An arginine on one helix marks this site, lying among leucines and just ahead of a loop that carries a histidine. The target is diaminohydroxyphosphoribosylaminopyrimidine deaminase / 5-amino-6-(5-phosphoribosylamino)uracil reductase from Pseudomonadota, and the binder is a nanobody. All structures and binding outcomes here came from computation, and none was measured.

Target sequence: MSFRPSRRRDRRMMGRAHSLARLNHGLTGINPSVGCIILDSDGHVVGAGVTGLGGRPHAEEVALDEAGAAARGGTAYVTLEPCRERSQGGKSCSVKLLEAGIARVVCAIDDPHPVANGGIRALRDAGIEVRIGLGQRESRRLYRKFFASLL

Starting nanobody: QVQLVESGGGLVQAGGSLRLSCAASGATFSGAIFTWFRQAPGKEREFVAAVPWEVPVGTYLPSVKGRFTISRDNAKNTVYLQMSSLKPEDTAVYYCGGQSPSSYGYVTEADYWGQGTQVTVSS

The predicted pose of the binder on its target:
């Protein structure tokens, strides 16, 4: 463990995750376009992902697939809370982050959707450090329509 | 005032290649999204590809994925569209567009537009 997180780097990486999220915004069907950046334990970017066209795969899946074993001990930046519950035919993104050995998650905003919320709690219960709220204004604006559909 | 200037269009035979350039000037584009659109005669303008300023990951219209590559050179404030395996149906005016860092609209929308460059693919 030769790398310490910094607030300046966290801000920079979340900005990049939001740039990814905006890339497919409007092209992901009913799912929000989420961005994800993965740093290895040394602070190098080893994975990047955005929600796929039509809403699948999830950004975390794409970023983790790219990072492979390099994700172990790393940090994931996500623009929306990783889902807690298993979607049809697969593991939830919070479970995938845990199984990949991610040590730290920086999340811009929690997901108020009943089926998806609780991912932050699940990650913390498993011993993963979670920072929430960095970039929250940006995610609130980006996901305004998605959150309004829940009200 | 932001200006986008496209170049690199022309006439090419089917199966050929072209590289389009979009030179951006006027302001720093940190956090911006750059997009290529095209409009064929009698059709609506359609999204082709987009790339964010700060991450080298692009997204593509499915019919061009694998044939077109969007990239950027941040030092030159320039975005490129490398087009290969061109088909007659790729014939269109290609427009460069940009979304400002504070834009939260859909990726298929743009705050700024270039004048367009004609690409004609002969069979």
């Amino acid at each position: 463990m030769s790398f310490r997180p910094s607030r300046r780097r966290d801000r920079r990486m979340m900005g990049r995750a939001h740039s990814l999220a905006r890339l497919n915004h409007g092209l992901t069907g009913i799912n929000p376009s989420v961005g994800c950046i993965i740093l290895d334990s040394d602070g190098h970017v080893v994975g990047a992902g955005v929600t796929g066209l039509g809403g699948r795969p999830h950004a975390e899946e794409v970023a983790l697939d790219e990072a492979g074993a390099a994700a172990r001990g790393g940090t994931a930046y996500v623009t929306l809370e990783p889902c807690r519950e298993r979607s049809q035919g697969g593991k939830s993104c919070s479970v995938k982050l845990l199984e990949a050995g991610i040590a730290r998650v920086v999340c811009a905003i929690d997901d108020p959707h009943p089926v998806a919320n609780g991912g932050i709690r699940a990650l913390r219960d498993a011993g993963i450090e979670v920072r929430i709220g960095l970039g929250q204004r940006e995610s609130r604006r980006l996901y305004r329509k998605f959150f309004a559909s829940l009200l | 005032q932001v200006q986008l200037v496209e170049s690199g269009g022309g006439l090419v035979q089917a199966g050929g290649s072209l590289r389009l350039s979009c030179a951006a000037s006027g302001a720093t584009f940190s956090g911006a999204i750059f997009t290529w659109f095209r409009q064929a005669p009698g059709k609506e303008r359609e999204f082709v590809a987009a790339v964010p300023w700060e991450v080298p990951v692009g997204t593509y219209l499915p019919s061009v994925k694998g044939r077109f590559t969007i990239s950027r050179d941040n030092a030159k404030n320039t975005v490129y569209l490398q087009m290969s395996s061109l088909k007659p149906e790729d014939t269109a005016v290609y427009y460069c567009g940009g979304q400002s860092p504070s834009s939260y609209g859909y990726v298929t929308e743009a705050d700024y537009w270039g004048q367009g460059t004609q690409v004609t693919v002969s069979s």

Numbering runs sequentially along each chain, with no antibody scheme. Initially, the binder's CDR1 lay against target Arg22, while CDR2 covered target Arg16, Ser19, Leu20 and Leu23. CDR3 made backbone hydrogen bonds to target Arg22 and His25 and reached a second helix. Each round changed the reference, meaning the best design so far, and only improvements were carried forward.

## Round 1

P52Y, Y104Q and Y106I were modeled together and appeared to impair binding severely. Binder Pro52 had rested against target Ser19 and Leu23, Tyr104 against target Glu138, Arg141 and Leu142, and Tyr106 against target His25 and Gly26. The variant had no reliable pose, and no single change could be blamed.

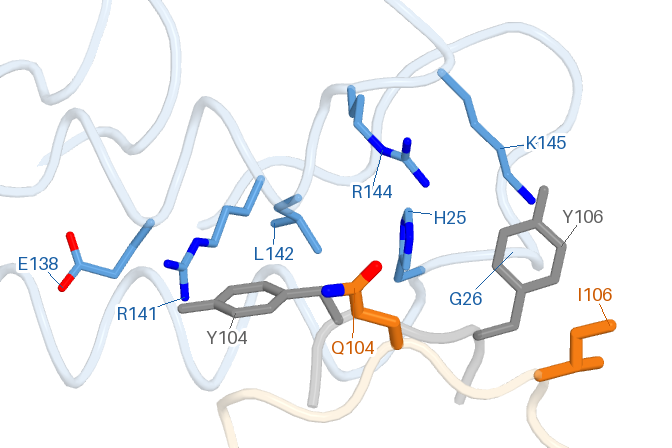
Y104Q and Y106I laid onto the reference pose near target His25, Gly26 and Arg141, with old side chains gray, new ones orange and target residues blue. These views use one predicted model apiece and draw its polar contacts as dashes; only those that persist from model to model count as bonds in the text.

## Round 2

The P56N variant's predicted affinity was roughly maintained. Neither residue at this CDR2 position held a lasting target contact, which probably explained the tolerance.

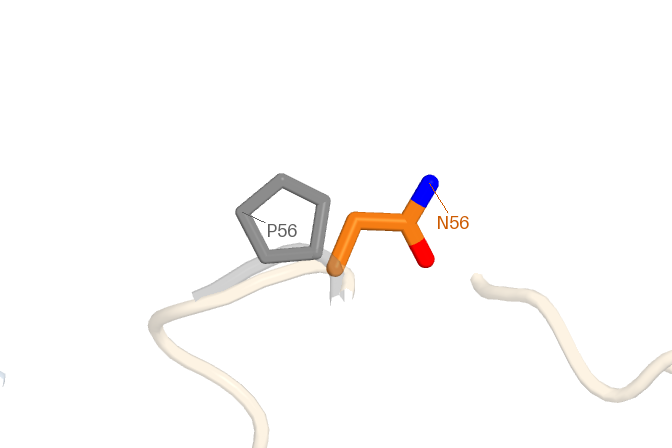
P56N, with no target residue close enough to draw.

## Round 3

Under Y104P, computed affinity hardly moved. Proline gave up the CDR3 tyrosine's contacts with target Glu138, Arg141 and Leu142 and only grazed His25. Backbone hydrogen bonds to target Arg22 and His25 also went, while binder Ile33 gained target Leu23. The contacts did not explain why so much loss cost so little.

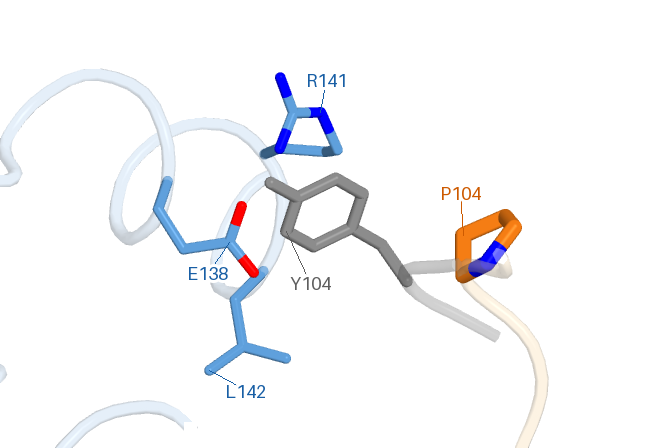
Y104P beside target Glu138, Arg141 and Leu142.

## Round 4

Modeling I33D, V57M and Y104Q suggested far weaker binding, with no dependable pose. Binder Ile33 had leaned on target Arg22, and Val57 on target Leu20. Aspartate might seem a natural partner for arginine, but putting charge into a hydrophobic contact can be costly. The other changes could equally have been responsible.

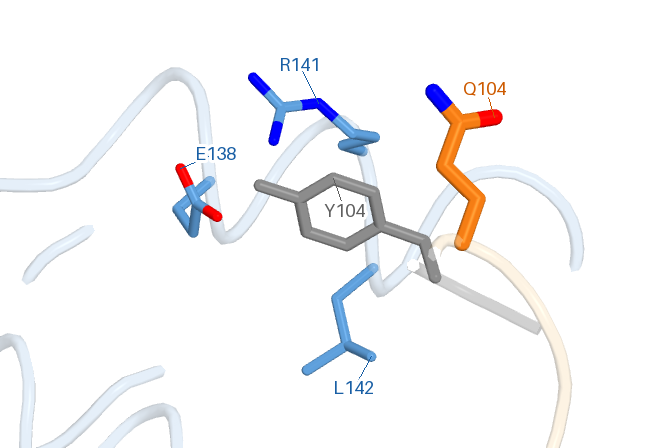
Y104Q near target Glu138, Arg141 and Leu142.

## Round 5

With I33F, T59I and Y104F, predicted affinity decreased sharply, and the binder could not be placed with confidence. Isoleucine lacked the hydroxyl that binder Thr59 could offer in its hydrogen bond to target Asn24. Phenylalanine also added bulk at binder position 33, beside target Arg22, so the cause stayed open.

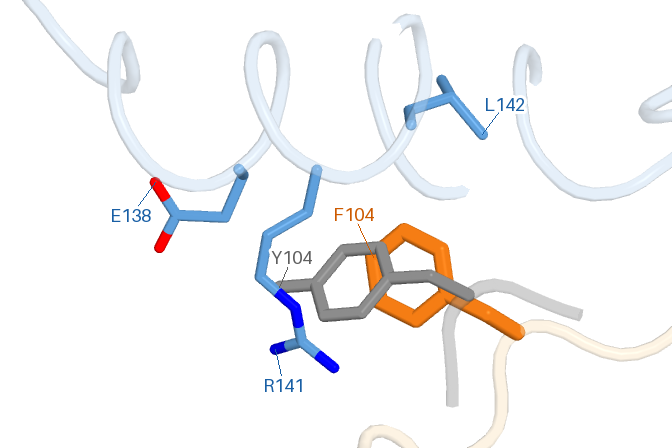
Y104F against target Glu138, Arg141 and Leu142.

## Round 6

Under A50L, P52N and G105Q, modeled affinity moved downward. Binder Leu50 made fuller contact with target Leu23 than alanine had, but Asn52 only brushed target Ser19 and Leu23, and Gln105 stayed peripheral. Binder Val55 and Val57 lost their hold on target Arg16 and Leu20. That loosening of CDR2 probably outweighed the gains, including CDR3 contacts with target His25 and Lys145.

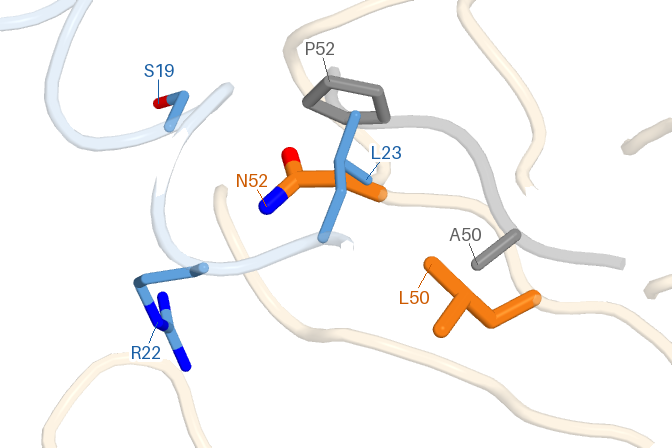
P52N and A50L near target Ser19, Arg22 and Leu23.

## Round 7

The model of V55A with G105A appeared to bind less well. Binder Val55 had touched target Arg16 and Leu20, and the shorter alanine kept neither contact. Binder position 105 still just skimmed target His25, making the trimmed valine the likelier cause.

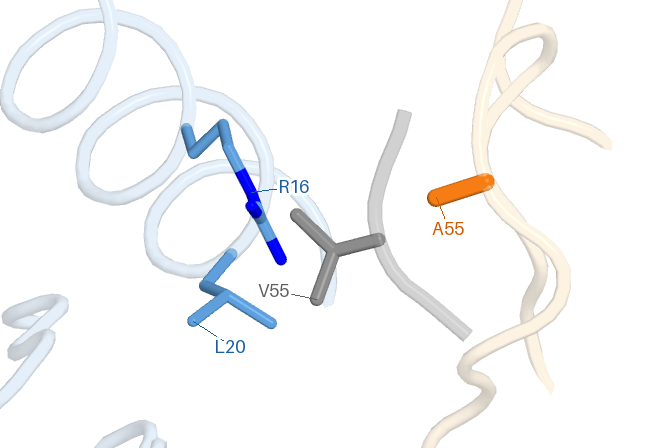
V55A beside target Arg16 and Leu20.

## Round 8

The G105R variant's expected affinity was about the same. Like glycine, arginine made only glancing contact with target His25, suggesting that this CDR3 position had room for a large side chain but little to offer it.

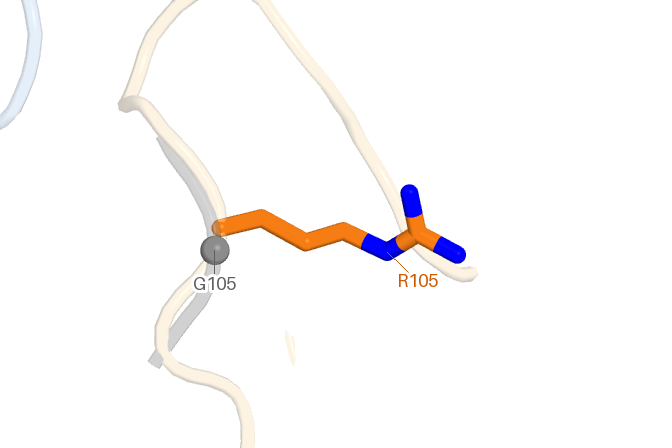
G105R, with no target residue near enough to show.

## Round 9

Under T59W and G105A, predicted affinity fell steeply, leaving no trustworthy pose. Binder Thr59 had sat against target Leu23 while hydrogen bonding to Asn24, a spot that tryptophan may have overfilled. Since position 105 had tolerated arginine, I suspected the tryptophan, although it was never tested alone.

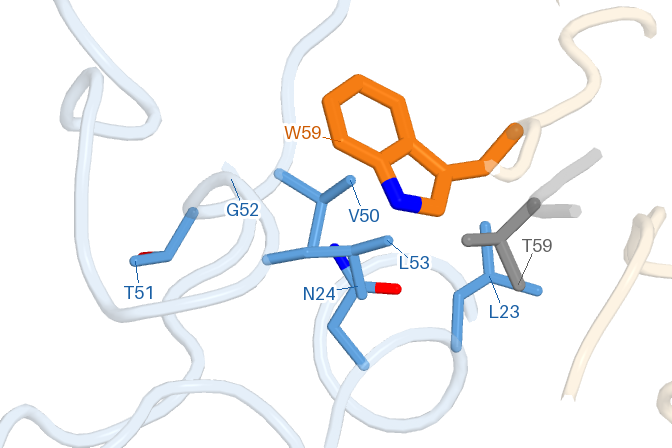
T59W among target Leu23, Asn24, Val50 and Leu53.

## Round 10

Y104R appeared to enhance binding in the model and became the reference. The binder's arginine lay against target Arg141, despite their like charges, and lost target Glu138 and Leu142. Backbone hydrogen bonds to target Arg22 and His25 disappeared, while binder Ile33 gained target Leu23. Arginines can stack, but these contacts did not clearly explain the improvement.

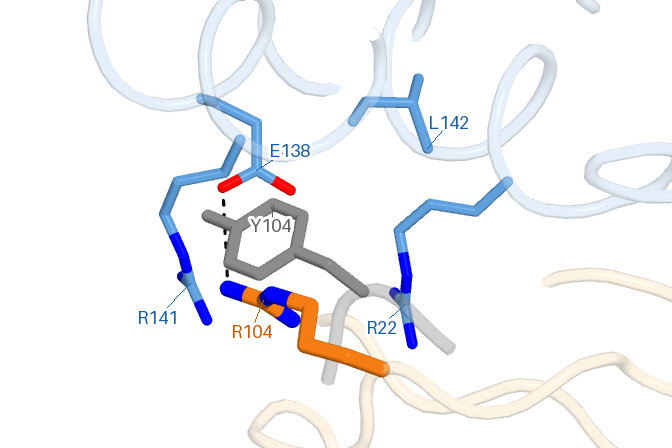
Y104R with target Arg22, Glu138, Arg141 and Leu142.

## Round 11

The predicted affinity of the E54D and Y106P variant increased, and both changes were kept. In CDR2, the shorter Asp54 hydrogen bonded to target Ser19, which glutamate had only grazed. Binder Pro106 gave up most of the tyrosine's contact with target His25 and Gly26, yet backbone hydrogen bonds returned from binder Ser100 to target Arg22 and binder Arg104 to target His25. Proline may have steadied CDR3, though neither change was isolated.

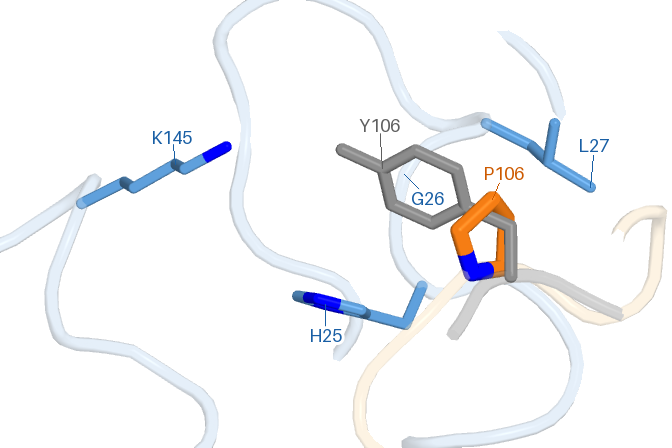
Y106P near target His25, Gly26, Leu27 and Lys145.

## Round 12

Under A50P, V55I and R104Y, computed affinity moved upward, giving a new reference. Binder Pro50 settled against target Leu23, and the longer Ile55 added target Ile37 to valine's contacts. Binder Tyr104 recovered target Glu138 and Leu142 and removed the like-charge pairing.

Elsewhere, the binder's framework Phe47 met target Leu27 and Leu53, and binder Asp54 formed a salt bridge with target Arg16. Broader hydrophobic coverage and that charge pair plausibly outweighed losses at binder Gly31, Pro52 and Thr59.

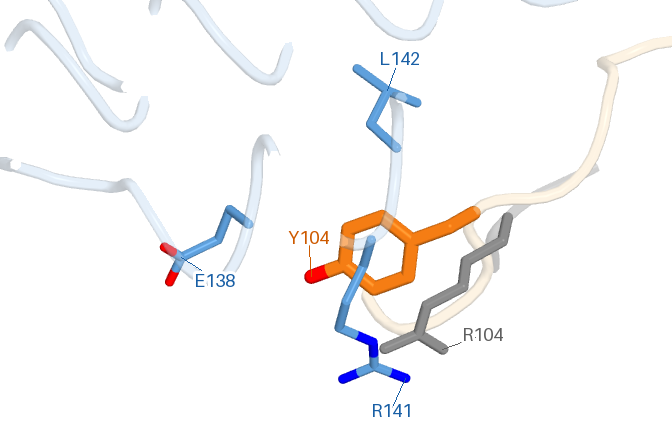
R104Y against target Glu138, Arg141 and Leu142.

## Round 13

P50A and P101G, modeled together, appeared to impair binding. Binder Ala50 still contacted target Leu23, but Gly101 lost proline's backbone hydrogen bond to target Arg22. The Arg16 salt bridge and the contact with target Ile37 vanished as some older contacts returned. Either proline may have been holding the binder in its more favorable arrangement.

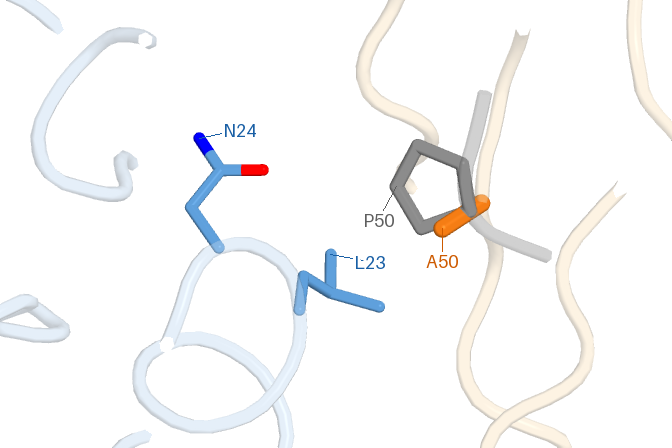
P50A beside target Leu23 and Asn24.

## Round 14

The I33V variant's modeled affinity was essentially maintained. One carbon smaller, the CDR1 valine kept target Arg22 but lost Leu23, so that second contact seemed dispensable.

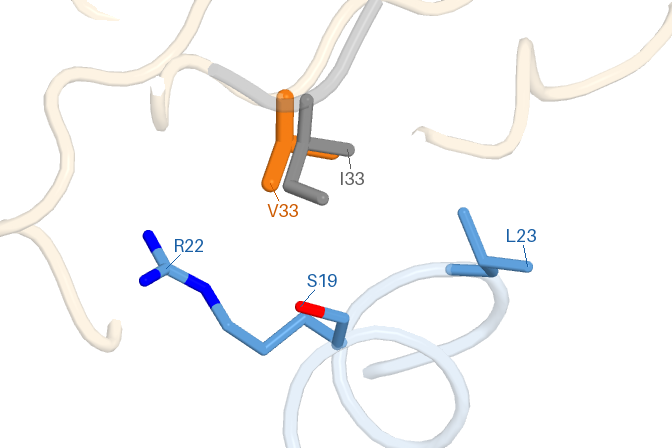
I33V near target Ser19, Arg22 and Leu23.

## Round 15

Under P106Y, predicted affinity stayed about level. Tyrosine added target His25 and Lys145 to proline's contact with Gly26, and binder Val107 gained target Asn24 and His25. The extra contact brought no clear benefit, and the result cast doubt on proline's share of the gain in round 11.

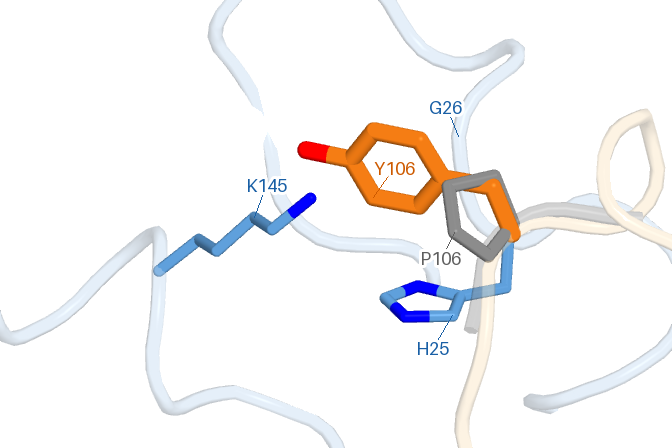
P106Y with target His25, Gly26 and Lys145.

## Round 16

V57W with S102L appeared to weaken modeled binding greatly. Binder Trp57 touched the same target residues as valine: Leu20, Ala48, Gly49 and Val50. Binder Leu102 grazed target Arg141, where serine had grazed Arg22. Binder Asp54 traded its Arg16 salt bridge for a hydrogen bond to target Ser19, and binder Ile55 lost target Ile37. The bulky ring may have displaced CDR2, though the leucine could have contributed.

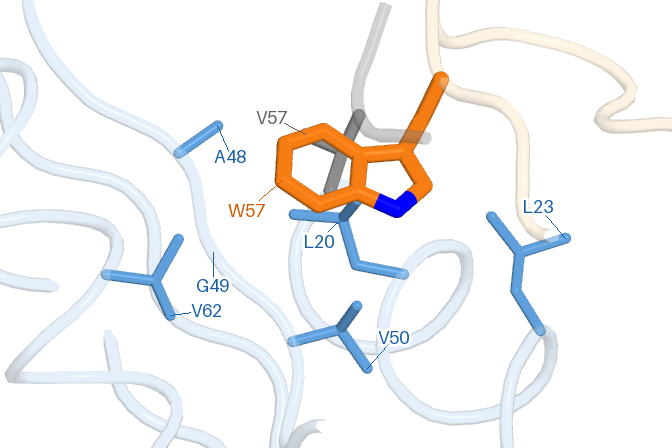
V57W among target Leu20, Ala48, Gly49 and Val50.

## Round 17

With G31N, W53L and G58A, predicted affinity increased, and all three were kept. Binder Leu53 fitted against target Ser19, which tryptophan had only brushed. Binder Asn31 and Ala58 held no lasting target contact, and Ile55 lost target Leu20. The leucine's closer fit was a plausible reason, but effects on loop shape could not be excluded.

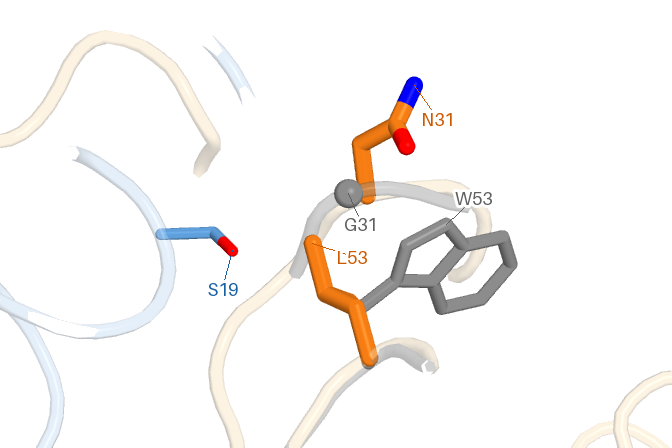
W53L and G31N, with target Ser19.

## The overall best design

The round 17 design was predicted to bind far better than the start, with a confidently modeled interface. It carried G31N, A50P, W53L, E54D, V55I, G58A and Y106P.

Final nanobody: QVQLVESGGGLVQAGGSLRLSCAASGATFSNAIFTWFRQAPGKEREFVAPVPLDIPVATYLPSVKGRFTISRDNAKNTVYLQMSSLKPEDTAVYYCGGQSPSSYGPVTEADYWGQGTQVTVSS

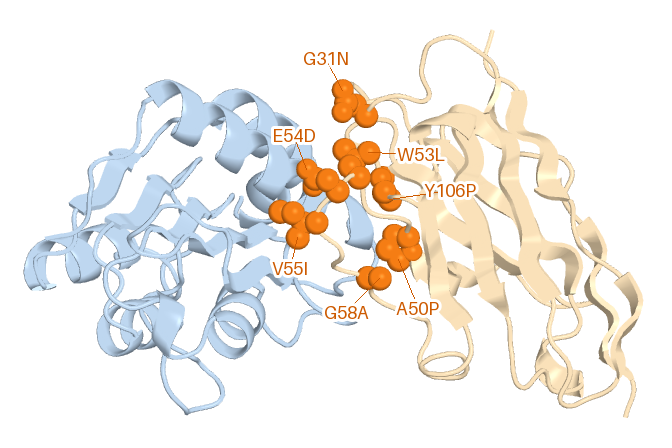
The final complex, with the target pale blue, the binder pale orange and side chains that differ from the start as orange spheres.

## What this target wants

The predictions favored compact hydrophobic side chains over the target's leucine-rich surface: binder Ile33 or valine at target Arg22, Pro50 at Leu23, Leu53 at Ser19, Ile55 at Arg16 and Ile37, and Val57 at Leu20. Binder Phe47 and Val107 extended that coverage to target Leu27.

The favored polar contacts were binder Asp54 to target Arg16, binder Thr59 to target Asn24, and CDR3 backbone hydrogen bonds to target Arg22 and His25. Binder position 104 ended as tyrosine against the second helix, although arginine had outperformed it in an earlier background. Positions 56, 105 and 106 tolerated the single changes tried.

The predictions argued against tryptophan at binder position 57 or 59, alanine at 55, and replacing Pro52 or Pro101. Those changes all came in combinations, so each remains a suspect rather than a demonstrated cause.